# Weighing mutations in a minibinder for a DUF4326 protein

The target is a DUF4326 domain-containing protein from Streptomycetaceae.

Target sequence: MPTRIQRRRTRGWRAADTSTNPNGYVFVGRGSGYGNSWKIGDTGWTVLPGGWIDKRPHEPLTREQAIDSFRNARTHDVAFLRQIRKDLAGKDLLCWCPLDKACHADWLLEVANSPKPVEEYVDRSPKPDFPPGQTELDLYFHQPTLESL

Starting binder sequence: NEEIYDWEDIESPDEFIMYMDVVLEARGLSMPPYSELRGKSPAELVRVFREHTGLSLEDIRAGINELFRRP

A model of the two together, with the target as the first chain:
């Protein structure tokens, strides 16, 4: 059963010693192709369901809201969802996040290993209906990461 | 005369990137784009991070060693 692995700061700690998965593990933290650029406390752009960039002012992000932006940035892009399965299926996922806290890797595990077709994860929520001049919204579906994968 | 952890013993590019994530965050610096990191050896990554951040090799070594001084 693929699972999350938390990188520890203990000298001599190795992911290979912690992962018992015969398929190995993949690093999915910042600096990988699967890192979450949204952080707790961010006040910059977020991504709404359907992939819409939201430039409206907001409170500093919670952990869950940072994960929401990560997911929303990808669920409109079926090619990226297929890439998750190609790269991550059957593998443990390594990052710094404590195992008792929510992490973007939880969603990656689900998409990578679910028996459901990836198309069932696609979210095509319509553009939000905001008054002109209050915010800038655009469909977030031309993400450069697709070309790097 | 280095008594601290020598980052050159880091055998994995991913492991080096993970350490640099912590080092950069502690300094308020951003991570390089994944396109600049993929497929690189640890030695190549050192060059990428130095060019991106302006940190010296000594700064990087010190930052990684500080990582292991705090559990």
């Amino acid at each position: 059963m693929p699972t999350r692995i938390q990188r520890r700061r203990t000298r001599g700690w190795r992911a290979a010693d912690t992962s018992t998965n015969p398929n190995g593990y993949v690093f999915v933290g910042r600096g990988s192709g699967y890192g979450n650029s949204w952080k707790i406390g961010d006040t910059g752009w977020t991504v709404l369901p359907g992939g819409w960039i939201d430039k409206r002012p907001h409170e500093p992000l919670t952990r869950e809201q940072a994960i929401d932006s990560f997911r929303n940035a990808r669920t409109h892009d079926v090619a990226f969802l297929r890439q998750i399965r190609k790269d991550l299926a059957g593998k443990d996922l390594l990052c710094w996040c404590p195992l008792d806290k929510a992490c973007h890797a939880d969603w990656l595990l689900e998409v990578a290993n679910s028996p459901k077709p990836v198309e069932e994860y696609v979210d095509r929520s319509p553009k939000p209906d905001f008054p002109p001049g209050q915010t800038e919204l655009d469909l977030y579906f031309h993400q450069p990461t697709l070309e790097s994968l | 005369n280095e008594e601290i952890y020598d980052w050159e013993d880091i055998e994995s590019p991913d492991e080096f990137i993970m350490y640099m994530d912590v080092v950069l965050e502690a300094r308020g610096l951003s991570m390089p784009p994944y396109s600049e990191l993929r497929g690189k050896s640890p030695a190549e990554l050192v060059r990428v991070f130095r060019e991106h951040t302006g940190l010296s090799l000594e700064d990087i070594r010190a930052g990684i060693n500080e990582l292991f001084r705090r559990p």

All structures and binding outcomes here are computed predictions, not laboratory measurements.

## Step 1: L67→E + F68→Y

In the binder's third helix, L67 rests against target R9, and F68 against target R9, T10 and R11. What does L67→E + F68→Y do?

The pair is predicted to destabilize the complex relative to the starting design, our baseline. No reliable binding pose emerges. Both mutations add polarity, which may suit the arginines' hydrocarbon stems poorly.

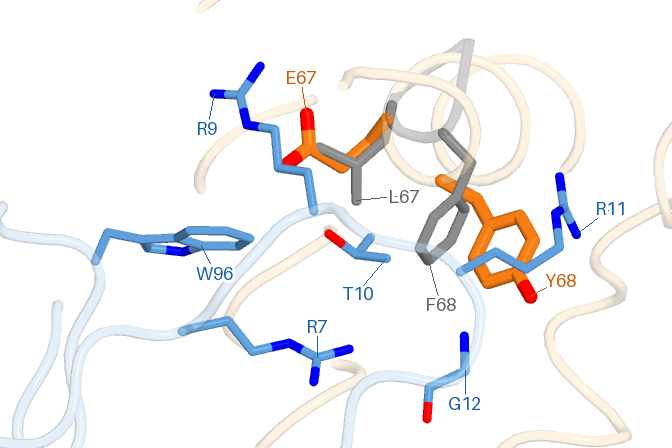
L67→E + F68→Y overlaid on the baseline pose near target R9, T10 and R11, with old side chains gray, new ones orange and target residues blue. In every panel, a dashed line is a polar contact in that particular model; the text follows the consensus of the predictions, so the two can differ.

## Step 2: F68→L

Can leucine stand in for the ring beside target R9, T10 and R11, as in F68→L?

The swap is computed to be unfavorable, and the binder's placement becomes uncertain. Hydrophobicity alone seems insufficient here, so phenylalanine's broad, flat face may matter.

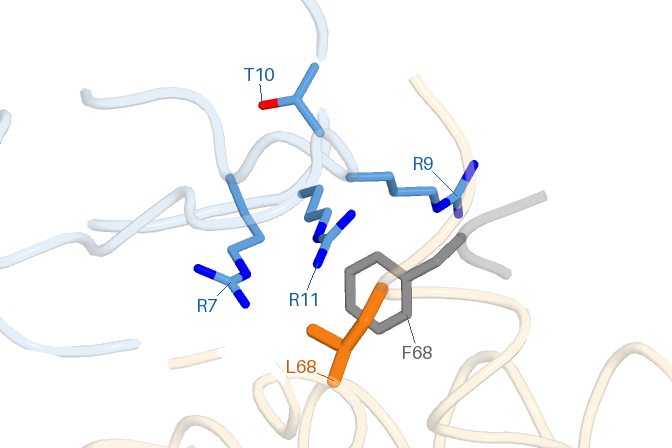
F68→L beside target R7, R9, T10 and R11.

## Step 3: E15→W

E15, in the binder's first helix, only grazes target R7. What follows from E15→W?

It is predicted to be harmful, leaving no trustworthy pose. Tryptophan can stack against arginine, but here it may be too bulky, and it removes a charge complementary to R7.

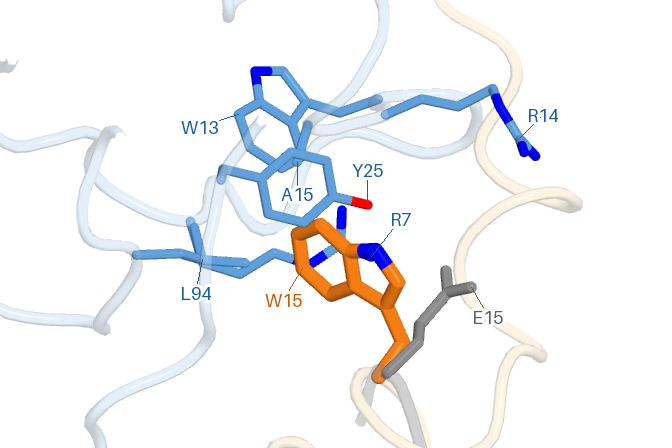
E15→W overlaid on the baseline pose near target R7, W13 and L94.

## Step 4: D14→E

Binder D14, also in the first helix, lies against target F27. Does D14→E, with the same charge and one more methylene, make a difference?

It is predicted to destabilize the complex, and its contacts cannot be assigned. Perhaps the space beside F27 accommodates only the shorter acid.

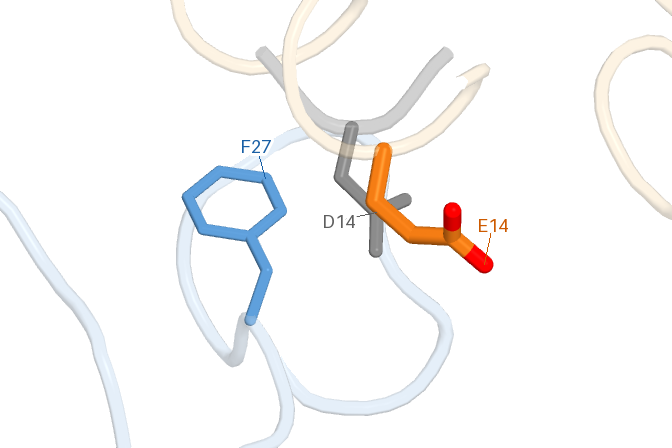
D14→E next to target F27.

## Step 5: I17→V + R38→W

The binder's first-helix I17 touches target F27 and G31, while its loop residue R38 has no lasting partner. How does I17→V + R38→W fare?

The combination is computed to be unfavorable, with no dependable pose. Valine may leave a gap, or tryptophan may disturb the loop, but the two effects cannot be separated.

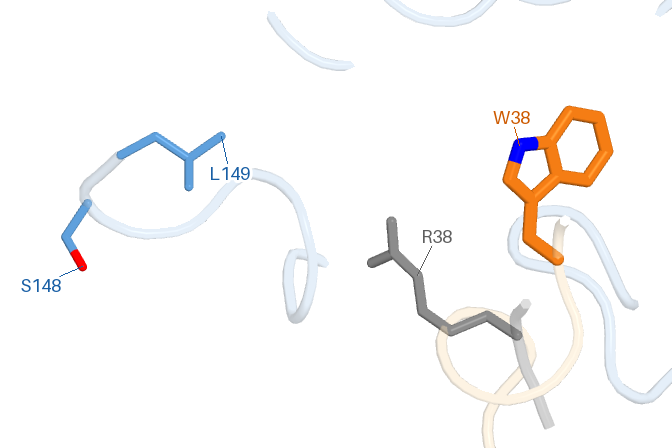
R38→W with target S148 and L149.

## Step 6: Y19→S + F68→R

Y19 in the binder's first helix leans on target R7 and hydrogen bonds to it, while binder F68 meets target R9 through R11. What about Y19→S + F68→R?

Together they are predicted to be harmful, so the starting design remains the baseline. The pose is unresolved. Losing two rings and placing a positive charge among arginines are both plausible costs.

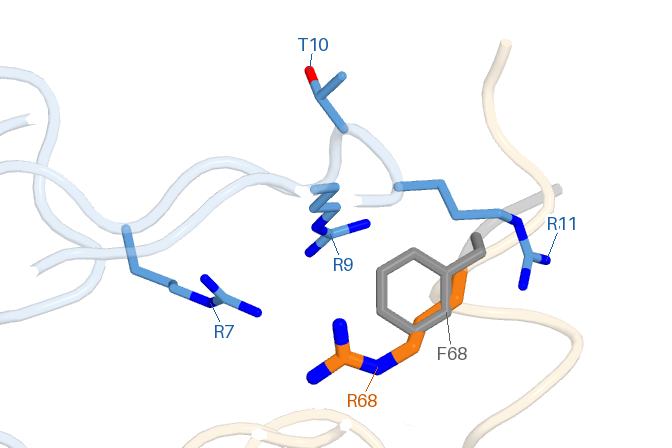
F68→R overlaid on the baseline pose near target R7, R9, T10 and R11.

## Step 7: E25→D + R38→N

E25 in the binder's first helix forms a salt bridge with target R30, and binder R38 makes no consistent contact. Where does E25→D + R38→N lead?

It is predicted to stabilize the complex greatly, and both mutations enter the baseline. D25 pairs with target K39 instead, N38 remains unengaged, and binder M31 loses its contact with target G31. The shorter acid may fit this basic patch better, though this step alone cannot apportion the credit.

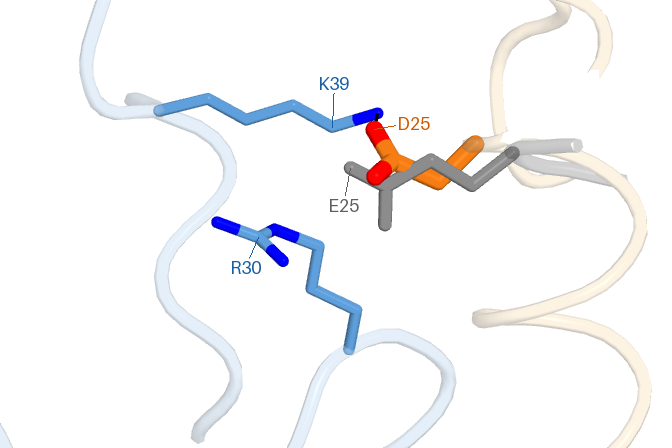
E25→D with target R30 and K39.

## Step 8: D9→A

Binder D9 sits in a loop, without a persistent target contact. Does D9→A matter?

It is computed to be highly unfavorable, and the binder cannot be placed reliably. Direct contacts do not explain this. The aspartate may support the loop's shape or a general attraction to the arginine-rich site.

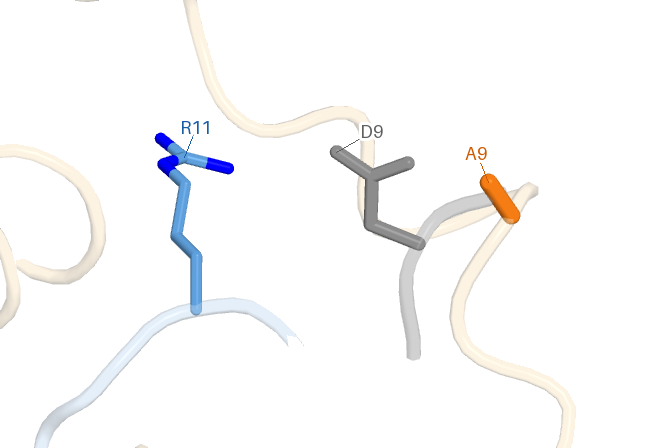
D9→A overlaid on the baseline pose near target R11.

## Step 9: P33→N

P33, in another binder loop, also lacks a regular partner on the target. What should we expect of P33→N?

A large destabilization is predicted, with no clear pose. The contacts offer no reason, but proline restricts the backbone and may position the binder's neighboring M31 and Y34, which do touch the target.

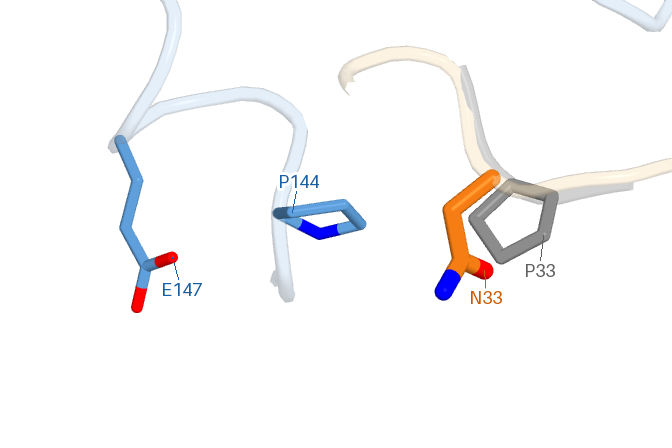
P33→N with target P144 and E147.

## Step 10: H52→K

H52, in the binder's second helix, has no sustained contact with the target. What happens with H52→K?

The mutation is predicted to be helpful and joins the baseline. K52 stays out of the interface, yet binder Y5 now reaches target R11, and binder M31 regains target G31. The effect is presumably indirect, perhaps through lysine's greater preference for helices.

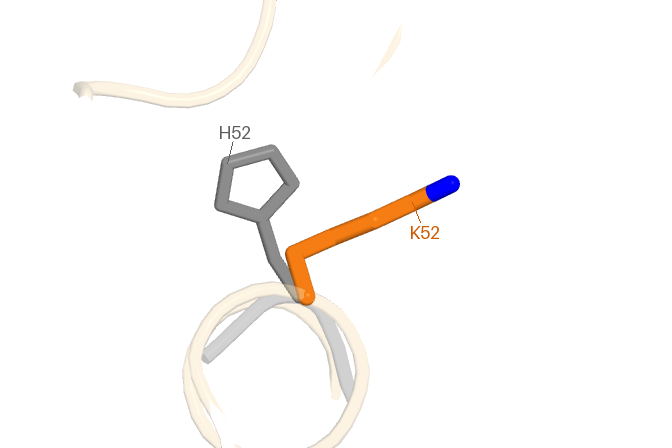
H52→K, with no target residue near enough to draw.

## Step 11: M31→Y

The binder's loop residue M31 nestles against target R30 and G31. How is M31→Y received?

It is predicted to be very harmful, and no credible pose remains. Glycine lets a partner approach the backbone closely, and flexible methionine probably follows that surface better than a rigid ring can.

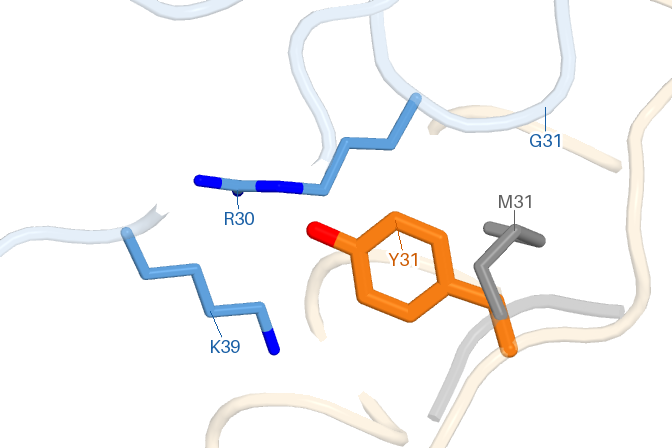
M31→Y overlaid on the baseline pose near target R30, G31 and K39.

## Step 12: I17→V + D21→Y

Binder I17 contacts target F27 and G31. One helical turn along, D21 lies against target R30 and forms a salt bridge with it. What comes of I17→V + D21→Y?

The pair is computed to be strongly unfavorable, leaving the pose in doubt. Tyrosine cannot form the salt bridge, and valine offers less packing surface. Either could be responsible, since valine again arrives with another mutation.

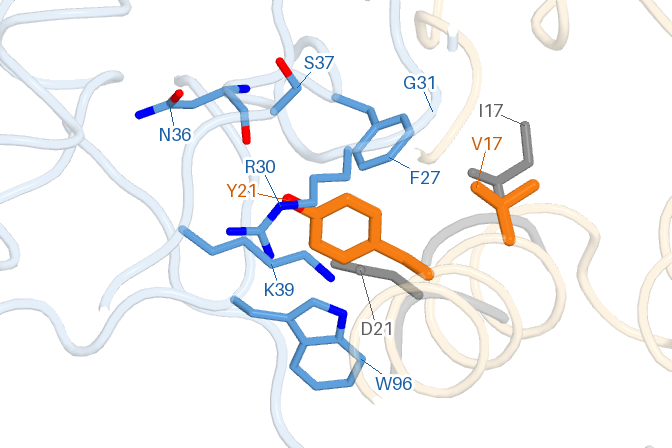
I17→V + D21→Y overlaid on the baseline pose near target F27, R30, G31 and W96.

## Step 13: M31→T + P33→D

Binder M31 touches target R30 and G31, whereas binder P33 holds no steady contact. How does their loop respond to M31→T + P33→D?

This is predicted to destabilize the complex severely, with no reliable arrangement to inspect. Threonine may lack methionine's reach, losing proline may loosen the loop, or both.

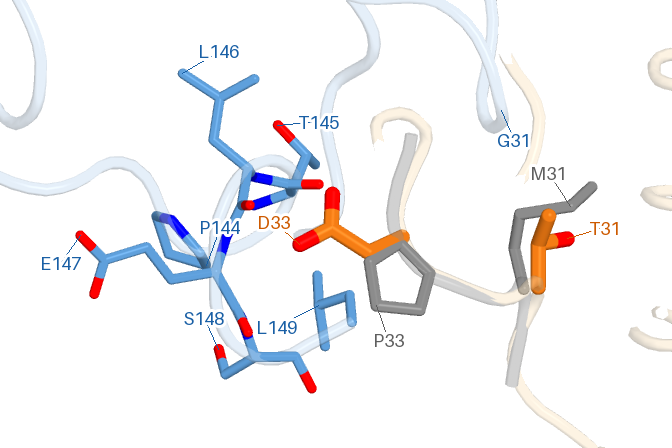
M31→T + P33→D overlaid on the baseline pose near target G31 and P144 through L149.

## Step 14: D25→E

Binder D25 pairs with target K39. What if D25→E restores the longer acid while binder N38 stays?

The reversal is computed to be highly unfavorable. E25 bridges to both target R30 and K39, but binder L67 loses a contact with target W96. Extra salt bridges need not help, and the longer side chain may shift how the binder sits. This comparison isolates position 25 and suggests that aspartate contributes much of the gain in step 7.

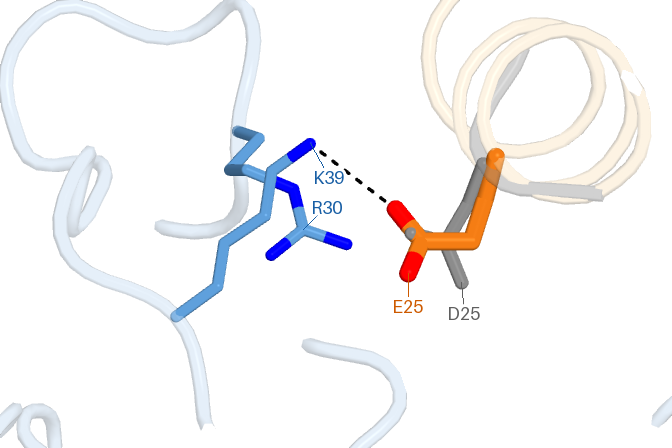
D25→E with target R30 and K39.

## Step 15: D21→Q

Binder D21 meets target R30 through both packing and charge. Can a neutral amide, D21→Q, do the job?

The mutation is predicted to be very harmful, and the binding geometry becomes uncertain. Glutamine, like tyrosine earlier, is larger and uncharged, which suggests that a compact acid suits this spot.

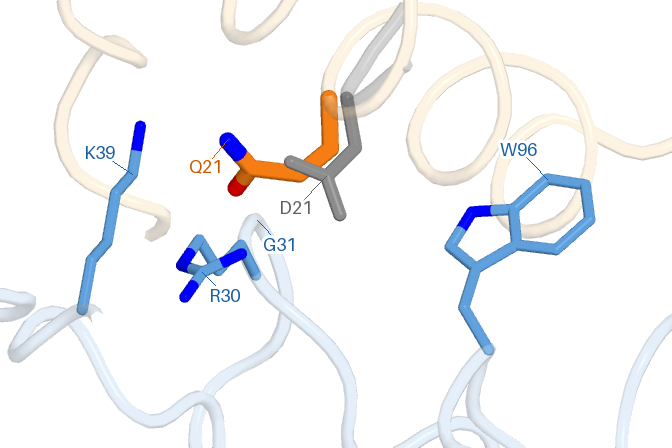
D21→Q overlaid on the baseline pose near target R30, G31, K39 and W96.

## Step 16: M18→A

M18, in the binder's first helix, sits among target R7, F27, L94, C95 and W96, with a backbone hydrogen bond to W96. What does M18→A do?

It is predicted to destabilize the complex greatly. The binder adopts a different pose, with A18 against target F27, G31 and S32. Methionine probably anchors the helix in a largely hydrophobic pocket that a methyl group cannot fill.

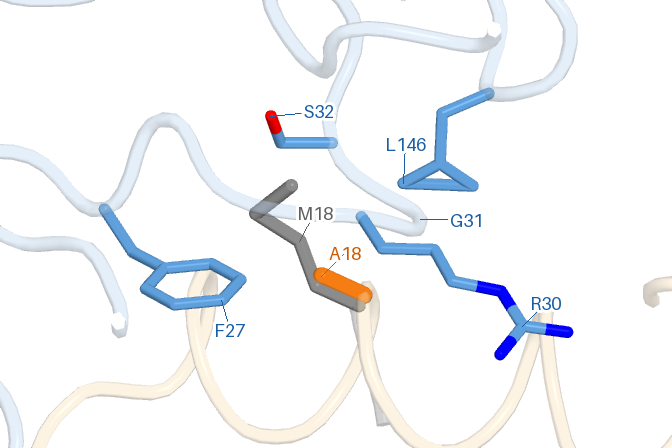
M18→A, with the previous binder overlaid on the new pose, near target F27, G31 and S32.

## Step 17: E15→D

In the current baseline, binder E15 lies along target R7 and forms a salt bridge with it. What is the effect of shortening it, E15→D?

The mutation is computed to be favorable and is kept. D15 retains both interactions with R7, while binder E11 gains contact with target R14 and binder Y5 leaves target R11. Unlike tryptophan, aspartate preserves the charge, and it may hold the bridge with less flexibility to surrender than glutamate.

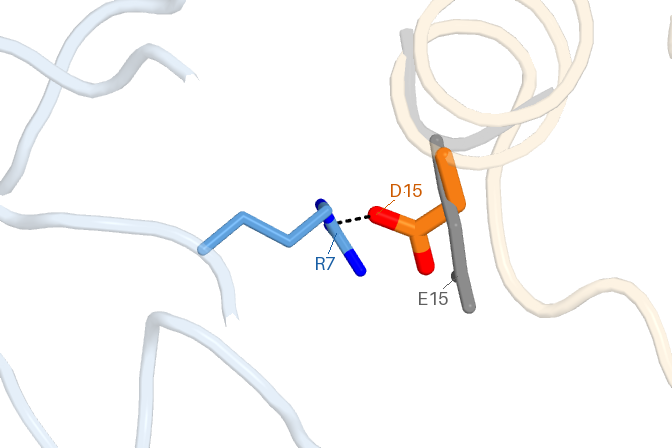
E15→D beside target R7.

## What the predictions favor

The best design carries E15→D + E25→D + R38→N + H52→K. It is predicted to form a far more stable complex than the starting design, with a confidently modelled interface.

Final binder sequence: NEEIYDWEDIESPDDFIMYMDVVLDARGLSMPPYSELNGKSPAELVRVFREKTGLSLEDIRAGINELFRRP

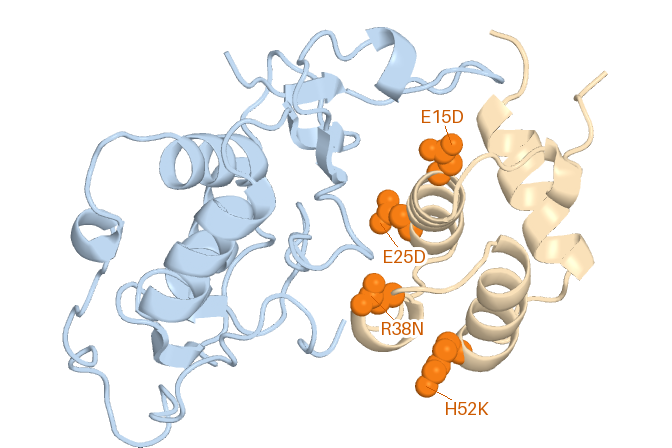
The final complex, with the target pale blue, the binder pale orange and side chains that differ from the start as orange spheres.

The predictions favor a first helix with a hydrophobic center. Binder M18 supplies a long side chain for the pocket around target F27, L94 and W96, flanked by binder I17 and V22. Short acids surround this center: binder D14, D15, D21 and D25 meet target F27, R7, R30 and K39, respectively. At positions 14, 15 and 25, aspartate is preferred to glutamate, so length matters even when charge is unchanged.

Beyond that helix, the binder's flexible M31, together with Y34 and L37, covers the target loop from R30 to G33. Binder L67 and the ring of F68 give target R9 through R11 a nonpolar surface to rest on. Binder D9, P33 and K52 are favored over the alternatives tried, despite lacking lasting contacts.

The predictions argue against trimming binder M18 to alanine, lengthening or neutralizing the short acids, putting a ring at position 31 or removing the one at 68. They also caution against assuming that a loop residue is free to change because it does not touch the target.